Student: The target is a DGQHR domain, with this sequence: MKFAAIKAQMGIWKYYVTTLTFEDISNCVSPIPKEISNSDSYTNLLQRSITDNVENIKEYILKQPERFFNSIVLAIYNGNPKWYELDINVEEYSTYSVGVFEITPGEEIIFPVYGQHRVEGIKKAIIENPDLANEKVPVILIGHQNTSEGKQRTRRLFSTLNRRSF

The starting design is an 81-residue minibinder: NRLRRMLARIINEEAKTREELLAMFRDVAEEANGTDDPGLKAAVIQALLERVVKLTDDDDDEFFELLEELAELFGLELIEQ

Structure prediction before any mutation:
């Protein structure tokens, strides 16, 4: 599976900006691992809110022609993901890193750091209406390191991206 | 401007054959290599890469052949990581 993307960096994070189809999301994206998402504080309230939110997102996709999502943030590890880069050099500007990202579905593990409910809502929506399968959602892809330090780094990012503003 | 109109055509028109895609590469490369807008050049190249991926599907040999041709016409270096 190949998709065009733009590679960039913010701080320590190298990331890829792309779009994926609803079918790609449904086939390739696993639930976030508990060791990354574990939050004890609001377990019962969070679980009920999660269930209601997923159903609302599904209905939004199925029924709202003005539907749109902010970017989903996906982490990837394992397998042999490849990046084929075309390096655009400009004298006075930073290089633009455009290219094609390649994965082998089933070999890489992909999970949402941000947008878990949208991922689940998309999966439910295309079961009810398969005609939506080719619609695209904006995606930011990051590398995950499945080491003790890498898991802590990804957990901190999850907490930052999913923090509510009151 | 002409390159912005070409971008709209790339997005909206499907290249059905290798020959159609290569013709699109040549037309766009001539215009894009003359631009002083690197963001627009990057957007055009990204749109062409999406066409390469779609046209070649699971044919790796054709994918790399078209990718190399794109890089050559735009005067770019292809880097695998």
């Amino acid at each position: 599976m190949k998709f065009a993307a733009i590679k960039a960096q913010m701080g320590i994070w190298k990331y890829y900006v792309t779009t994926l189809t609803f079918e790609d999301i449904s086939n390739c994206v696993s639930p976030i691992p508990k060791e990354i998402s574990n939050s004890d504080s609001y377990t019962n309230l969070l679980q009920r809110s999660i269930t209601d939110n997923v159903e609302n997102i599904k209905e939004y996709i199925l029924k709202q022609p003005e539907r749109f999502f902010n970017s989903i943030v996906l982490a990837i590890y394992n397998g042999n993901p490849k990046w084929y880069e075309l390096d655009i050099n400009v004298e006075e500007y930073s290089t633009y890193s455009v290219g094609v990202f390649e994965i082998t579905p089933g070999e890489e593990i992909i999970f949402p750091v941000y947008g878990q409910h949208r991922v689940e809502g998309i999966k439910k929506a295309i079961i009810e209406n398969p005609d939506l399968a080719n619609e695209k959602v904006p995606v930011i892809l990051i590398g995950h390191q499945n080491t003790s330090e890498g898991k802590q780094r990804t957990r901190r990012l999850f907490s930052t991206l999913n923090r509510r503003s009151f | 401007n002409r390159l912005r109109r070409m971008l709209a055509r790339i997005i909206n028109e499907e290249a059905k054959t290798r020959e159609e895609l290569l013709a699109m590469f040549r037309d766009v490369a001539e215009e894009a290599n003359g631009t002083d807008d690197p963001g627009l050049k990057a957007a055009v190249i990204q749109a062409l890469l999406e066409r390469v991926v779609k046209l070649t599907d699971d044919d790796d040999d054709e994918f790399f052949e078209l990718l190399e041709e794109l890089a050559e016409l735009f005067g770019l270096e292809l880097i695998e990581q």

Where does it sit?

Tutor: On a face of the target's strands that includes Ala4, Tyr84, Leu86, Ile88, Val98 and Val100, with Lys2 and Glu102 nearby. The binder's third and fourth helices cover this face, and its short terminal strand pairs with target Trp83 and Glu85. All structures and outcomes here are computed predictions, not measurements.

Student: The first round is D60Q/I79T. What changes?

Tutor: Binder Asp60, in helix 4, forms a salt bridge with target Lys2 but lies near the negative Glu102. Binder Ile79 shares a backbone hydrogen bond with target Glu85. The pair gives a predicted gain and becomes the reference, the best design so far, on which new substitutions are made. Gln60 hydrogen-bonds to both Lys2 and Glu102, and Thr79 keeps the backbone bond. Relief of charge repulsion may help, though neither substitution is isolated.

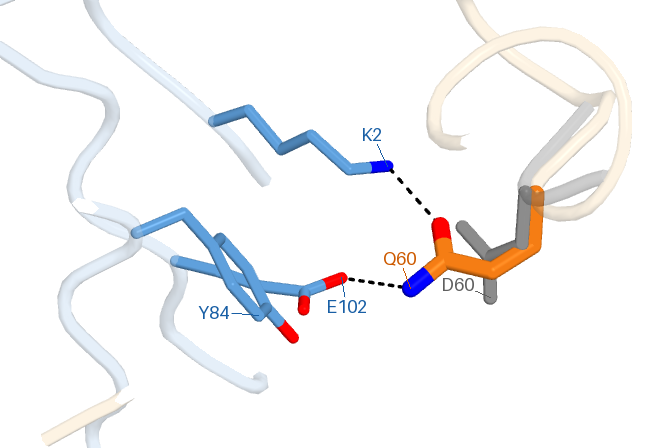
D60Q is shown with the old side chain gray, the new one orange, and target Lys2, Tyr84 and Glu102 blue. Dashes in these pictures mark polar contacts in a single prediction; the text goes by what most predictions agree on, which may be fewer bonds.

Student: What about E50A/F63N?

Tutor: Binder Glu50, in helix 3, grazes target Ala4, while Phe63, in helix 4, rests against target Lys2, Tyr84 and Val100. Predicted binding is much weaker. The variant has no reliable placement, plausibly because a small polar asparagine cannot replace the ring.

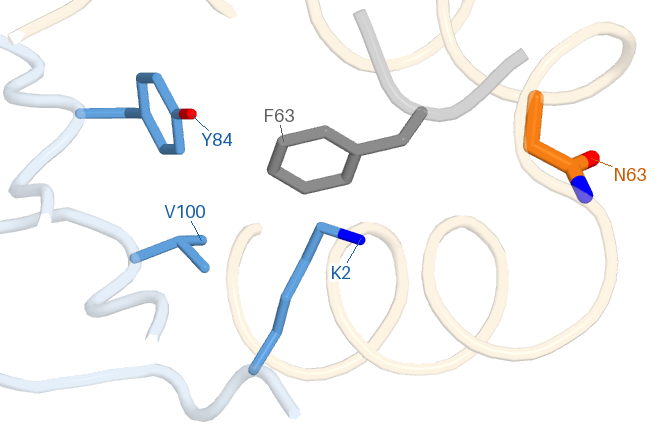
F63N is overlaid on the reference pose beside target Lys2, Tyr84 and Val100.

Student: And L49Y/Q60R?

Tutor: Binder Leu49, in helix 3, nestles against target Leu86, Val98, Gly99 and Val100, and Gln60 bonds to target Lys2 and Glu102. This is computed to be very unfavorable, leaving the binder's position uncertain. Tyrosine may be too bulky, and arginine may repel Lys2.

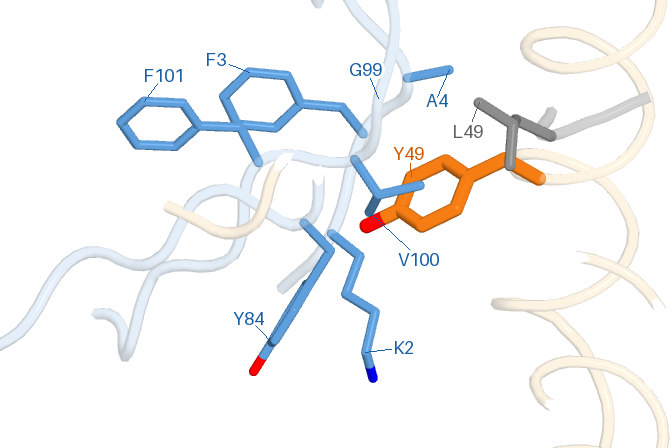
L49Y is overlaid on the reference pose near target Ala4, Gly99 and Val100.

Student: How does L78D/E80Y fare?

Tutor: The binder's loop residue Leu78 covers target Tyr84 and Leu86. Its strand residue Glu80 touches Tyr84 and forms a salt bridge with target Lys82. There is a large predicted loss. Asp78 hardly reaches the target, and Tyr80 keeps only the Tyr84 contact. Placing a charge beside a hydrophobic patch and removing the bridge could both be costly.

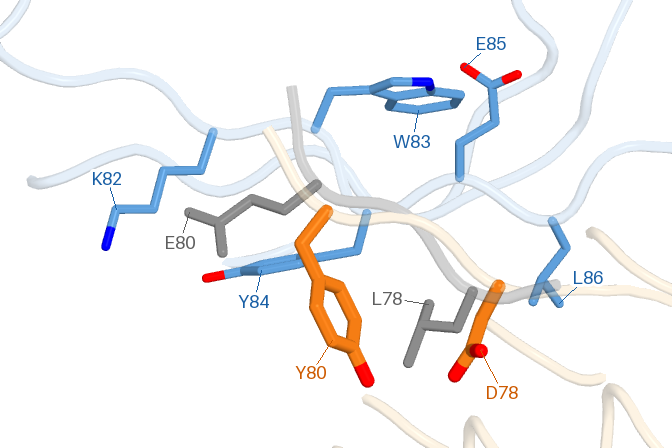
L78D/E80Y appears with target Lys82, Tyr84 and Leu86.

Student: What happens with L67N/L78V?

Tutor: Binder Leu67, in helix 4, shares target Tyr84 with Leu78, which also meets target Leu86. Predicted binding is weaker. Asn67 makes only glancing contact, and Val78 keeps Tyr84 but loses Leu86, suggesting that this patch needs fuller nonpolar cover.

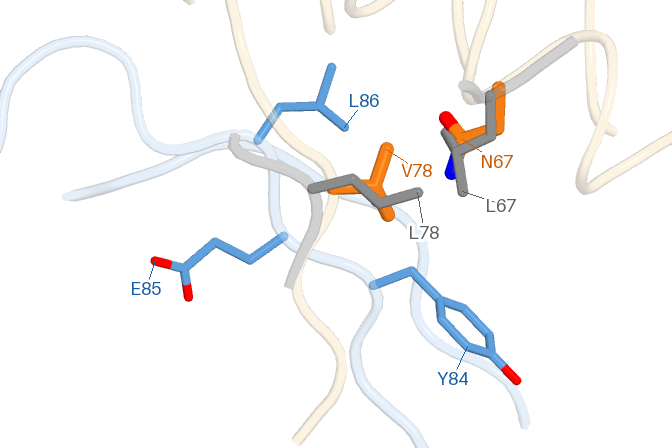
L67N/L78V is drawn beside target Tyr84, Glu85 and Leu86.

Student: And L76N/E80V?

Tutor: Leu76, in the binder's loop, leans on target Ile88, while Glu80 meets target Lys82 and Tyr84. The predicted loss is large. No trustworthy complex emerges, so lost hydrophobic contact and a lost salt bridge are only candidate causes.

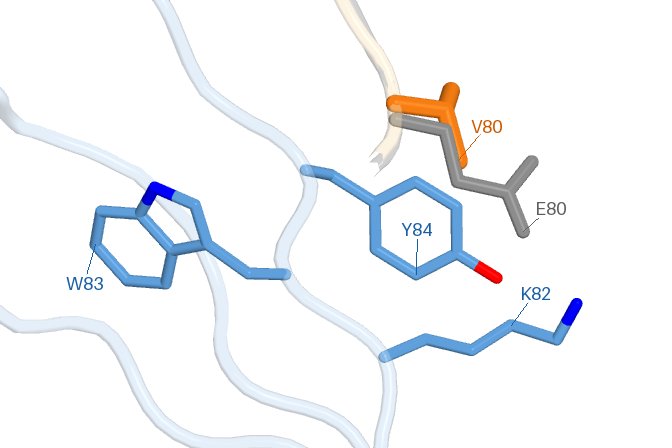
E80V is shown with target Lys82, Trp83 and Tyr84.

Student: What does T79R do alone?

Tutor: Binder Thr79 pairs with target Glu85 through the backbone. Predicted binding is essentially unchanged, so the reference remains D60Q/I79T. Arg79 keeps that bond and adds salt bridges to target Glu85 and Asp87. Their benefit may be offset by the cost of desolvating and ordering a long side chain.

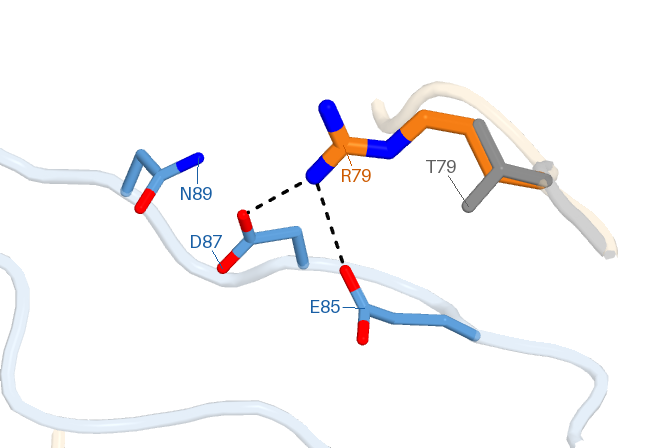
T79R appears beside target Glu85, Asp87 and Asn89.

Student: How about E50M/Q60L?

Tutor: Binder Glu50 skims target Ala4, and Gln60 bonds to target Lys2 and Glu102. The pair is computed to be unfavorable. Met50 only brushes target Ala4 and Lys136, while Leu60 cannot make the side-chain hydrogen bonds, which is the likelier cost.

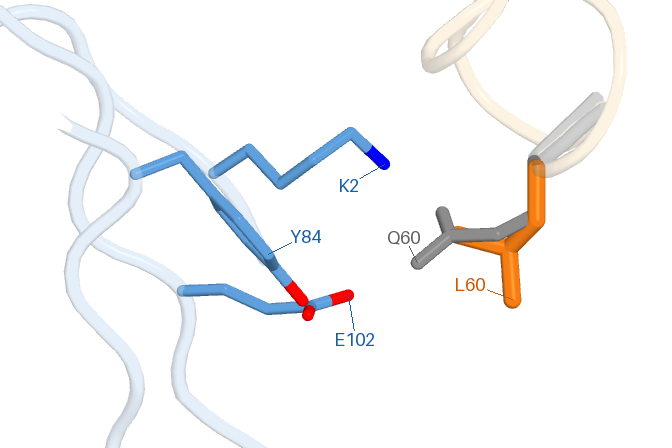
Q60L is drawn with target Lys2, Tyr84 and Glu102.

Student: And A32F?

Tutor: Ala32, in the binder's second helix, has no persistent contact with the target. The substitution brings a predicted gain and joins the reference. Phe32 has no persistent contact either, so the interface does not explain this result.

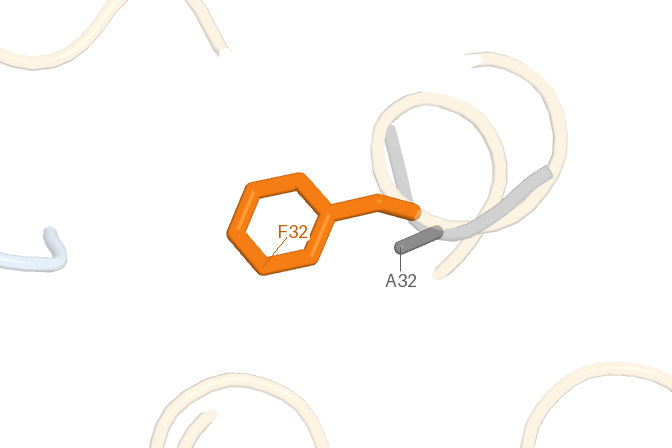
A32F is shown with no target residue near enough to draw.

Student: What comes of E50W/V53I?

Tutor: In this reference, binder Glu50 rests on target Ala4, and Val53, a helical turn along, meets target Lys2 and Val100. Predicted binding is stronger, and both substitutions are carried forward. Trp50 and Ile53 each contact target Phe3 and Ala4, with Ile53 retaining valine's partners. Binder Gln46 also gains a hydrogen bond to the Ala4 backbone. Together, the larger nonpolar side chains probably fit this strand more closely.

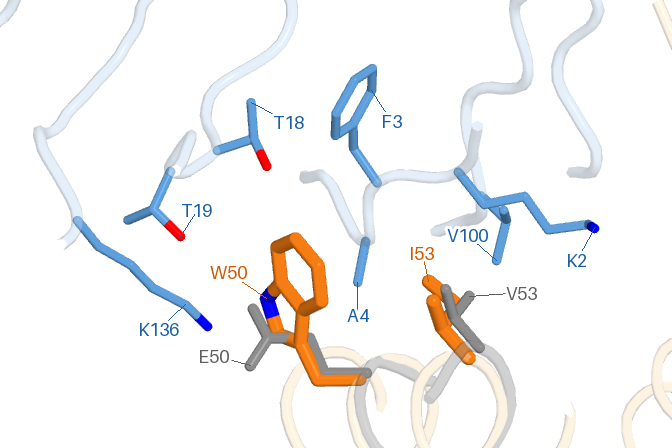
E50W/V53I appears with target Lys2, Phe3, Ala4 and Val100.

Student: What about I53V/Q60T?

Tutor: Binder Ile53 spans target Lys2, Phe3, Ala4 and Val100, while Gln60 bonds to target Lys2 and Glu102. A large predicted loss follows. Val53 gives up Phe3 and Ala4, Thr60 scarcely reaches Lys2, and binder Gln46 loses its hold on Ala4. Both shorter side chains may lack the necessary reach.

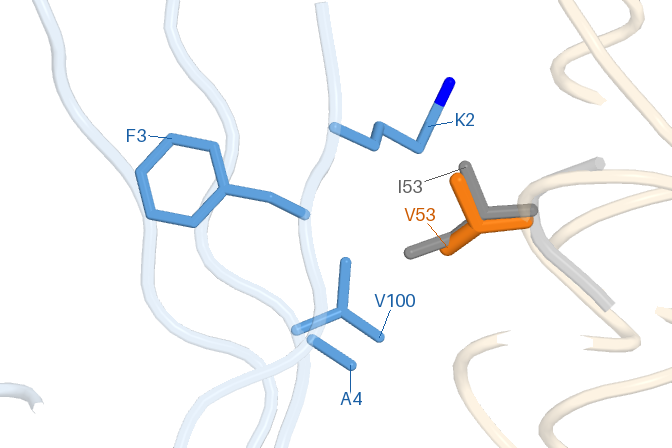
I53V is shown against target Lys2, Phe3, Ala4 and Val100.

Student: And L49V alone?

Tutor: Binder Leu49 now lies against target Leu86, Gly99 and Val100. Valine is computed to be unfavorable. It contacts target Ala4 instead, and neighboring contacts shift, with binder Phe63 and Leu67 both losing target Tyr84. Leucine's length seems to help seat both helices.

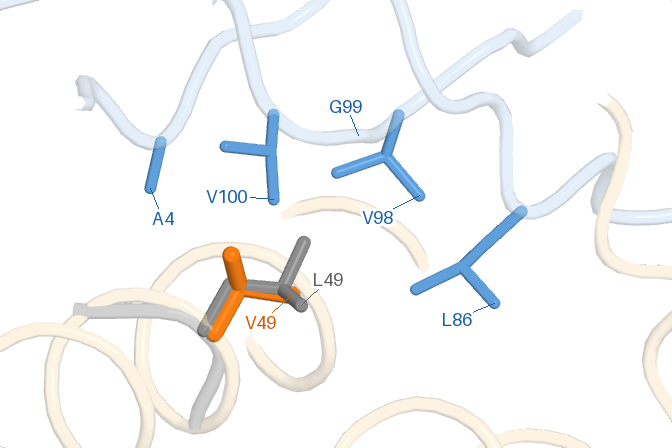
L49V is drawn among target Ala4, Leu86, Gly99 and Val100.

Student: How does Q46I/E77R compare?

Tutor: Binder Gln46 bonds to the backbone of target Ala4 and touches Ala4, Ala5, Ile6 and Val98. Glu77, in the binder's loop, only skirts target Glu85, Leu86 and Asp87. Predicted binding weakens. Ile46 retains just Ile6 and Val98, while Arg77 stays peripheral, so losing the hydrogen bond and nearby packing is a plausible cause.

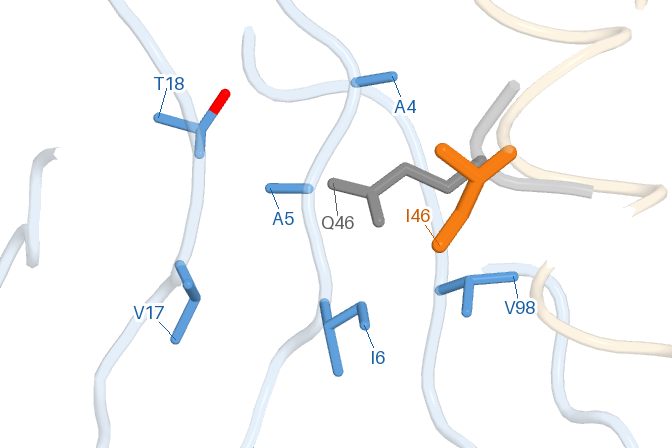
Q46I appears with target Ala4, Ala5, Ile6 and Val98.

Student: And Q60F/A71E?

Tutor: Binder Gln60 links target Lys2 and Glu102, and Ala71, also in helix 4, lightly touches target Leu86. The round is computed to be strongly unfavorable. Both new side chains make only marginal contact, position 60 loses its hydrogen bonds, and binder Gln46 lets go of target Ala4. Those losses may matter, as may a charge near Leu86.

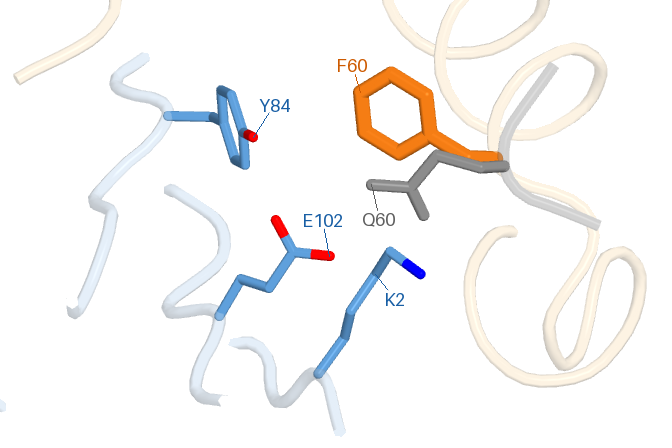
Q60F is shown near target Lys2, Tyr84 and Glu102.

Student: What does Q46Y/W50F give?

Tutor: Binder Gln46 holds the backbone of target Ala4 and touches its neighbors, while Trp50 covers target Phe3 and Ala4. The result is a predicted loss. Tyr46 contacts target Ala4 and Val98 without the hydrogen bond, and the smaller Phe50 loses Phe3. Either could loosen the fit.

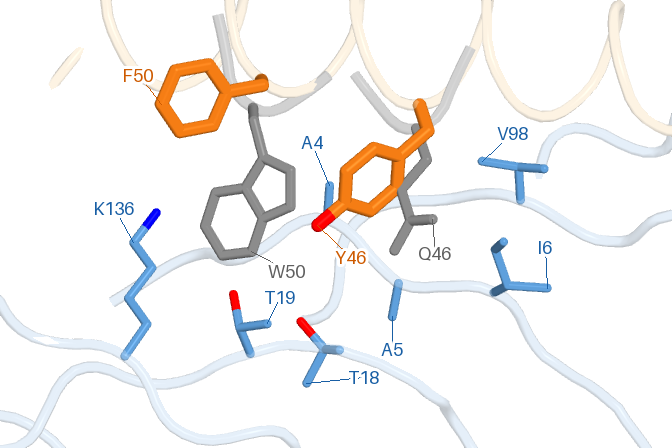
Q46Y/W50F is drawn with target Ala4, Val98 and Lys136.

Student: And D36T/L78Y?

Tutor: Asp36, in a binder loop, sits near the like-charged target Glu91, and Leu78 covers target Tyr84 and Leu86. Predicted binding stays about level, so the reference stands. Thr36 removes the charge pairing, Tyr78 keeps both contacts, and binder Glu77 gains a backbone bond to target Asp87. Position 78 appears to tolerate a ring, although opposing effects could cancel.

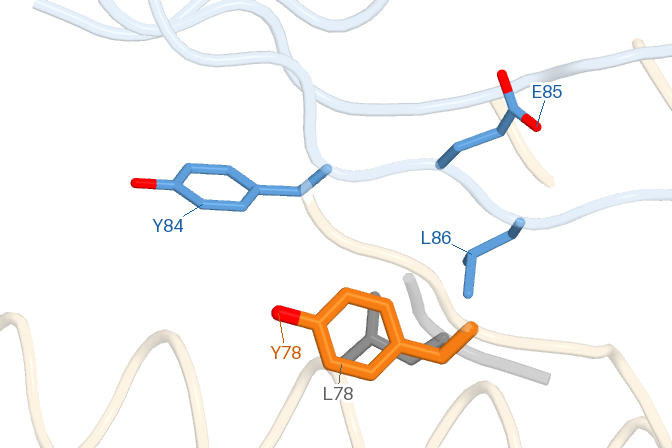
L78Y appears beside target Tyr84, Glu85 and Leu86.

Student: Which design comes out best overall?

Tutor: The one carrying A32F/E50W/V53I/D60Q/I79T, with a confidently modelled interface and much stronger predicted binding than the start: NRLRRMLARIINEEAKTREELLAMFRDVAEEFNGTDDPGLKAAVIQALLWRVIKLTDDDQDEFFELLEELAELFGLELTEQ

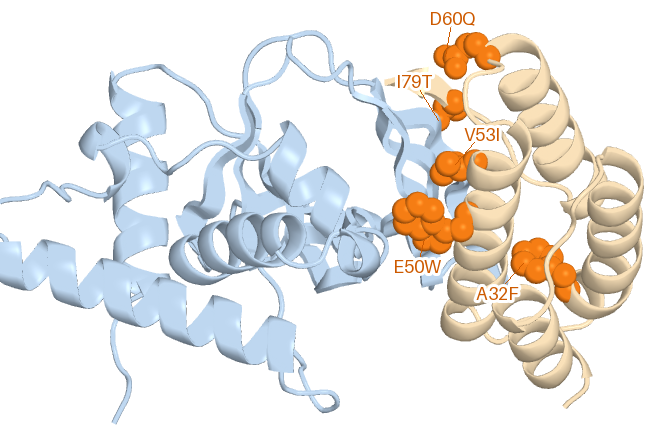
The final complex shows the target in pale blue and the binder in pale orange, with side chains changed from the start as orange spheres.

Student: So what does this target want from a binder?

Tutor: The predictions favor well-fitted hydrophobic cover across its strands. That means binder Leu49 over target Leu86 and Val100, and large nonpolar side chains such as Trp50 and Ile53 over target Phe3 and Ala4. Binder Phe63, Leu67 and Leu78 gather around target Tyr84, with Leu76 on target Ile88.

They also favor polar side chains with enough reach: binder Gln46 for the backbone of target Ala4, and neutral Gln60 between target Lys2 and Glu102. The binder's terminal strand pairs through its backbone, and extra salt bridges from position 79 bring no clear predicted gain. Binder Phe32 is favored for reasons the contacts leave open.

The predictions argue against shortening Leu49 and, less certainly because those substitutions come in pairs, against enlarging it, replacing either glutamine, or putting small polar or charged residues into the hydrophobic cover.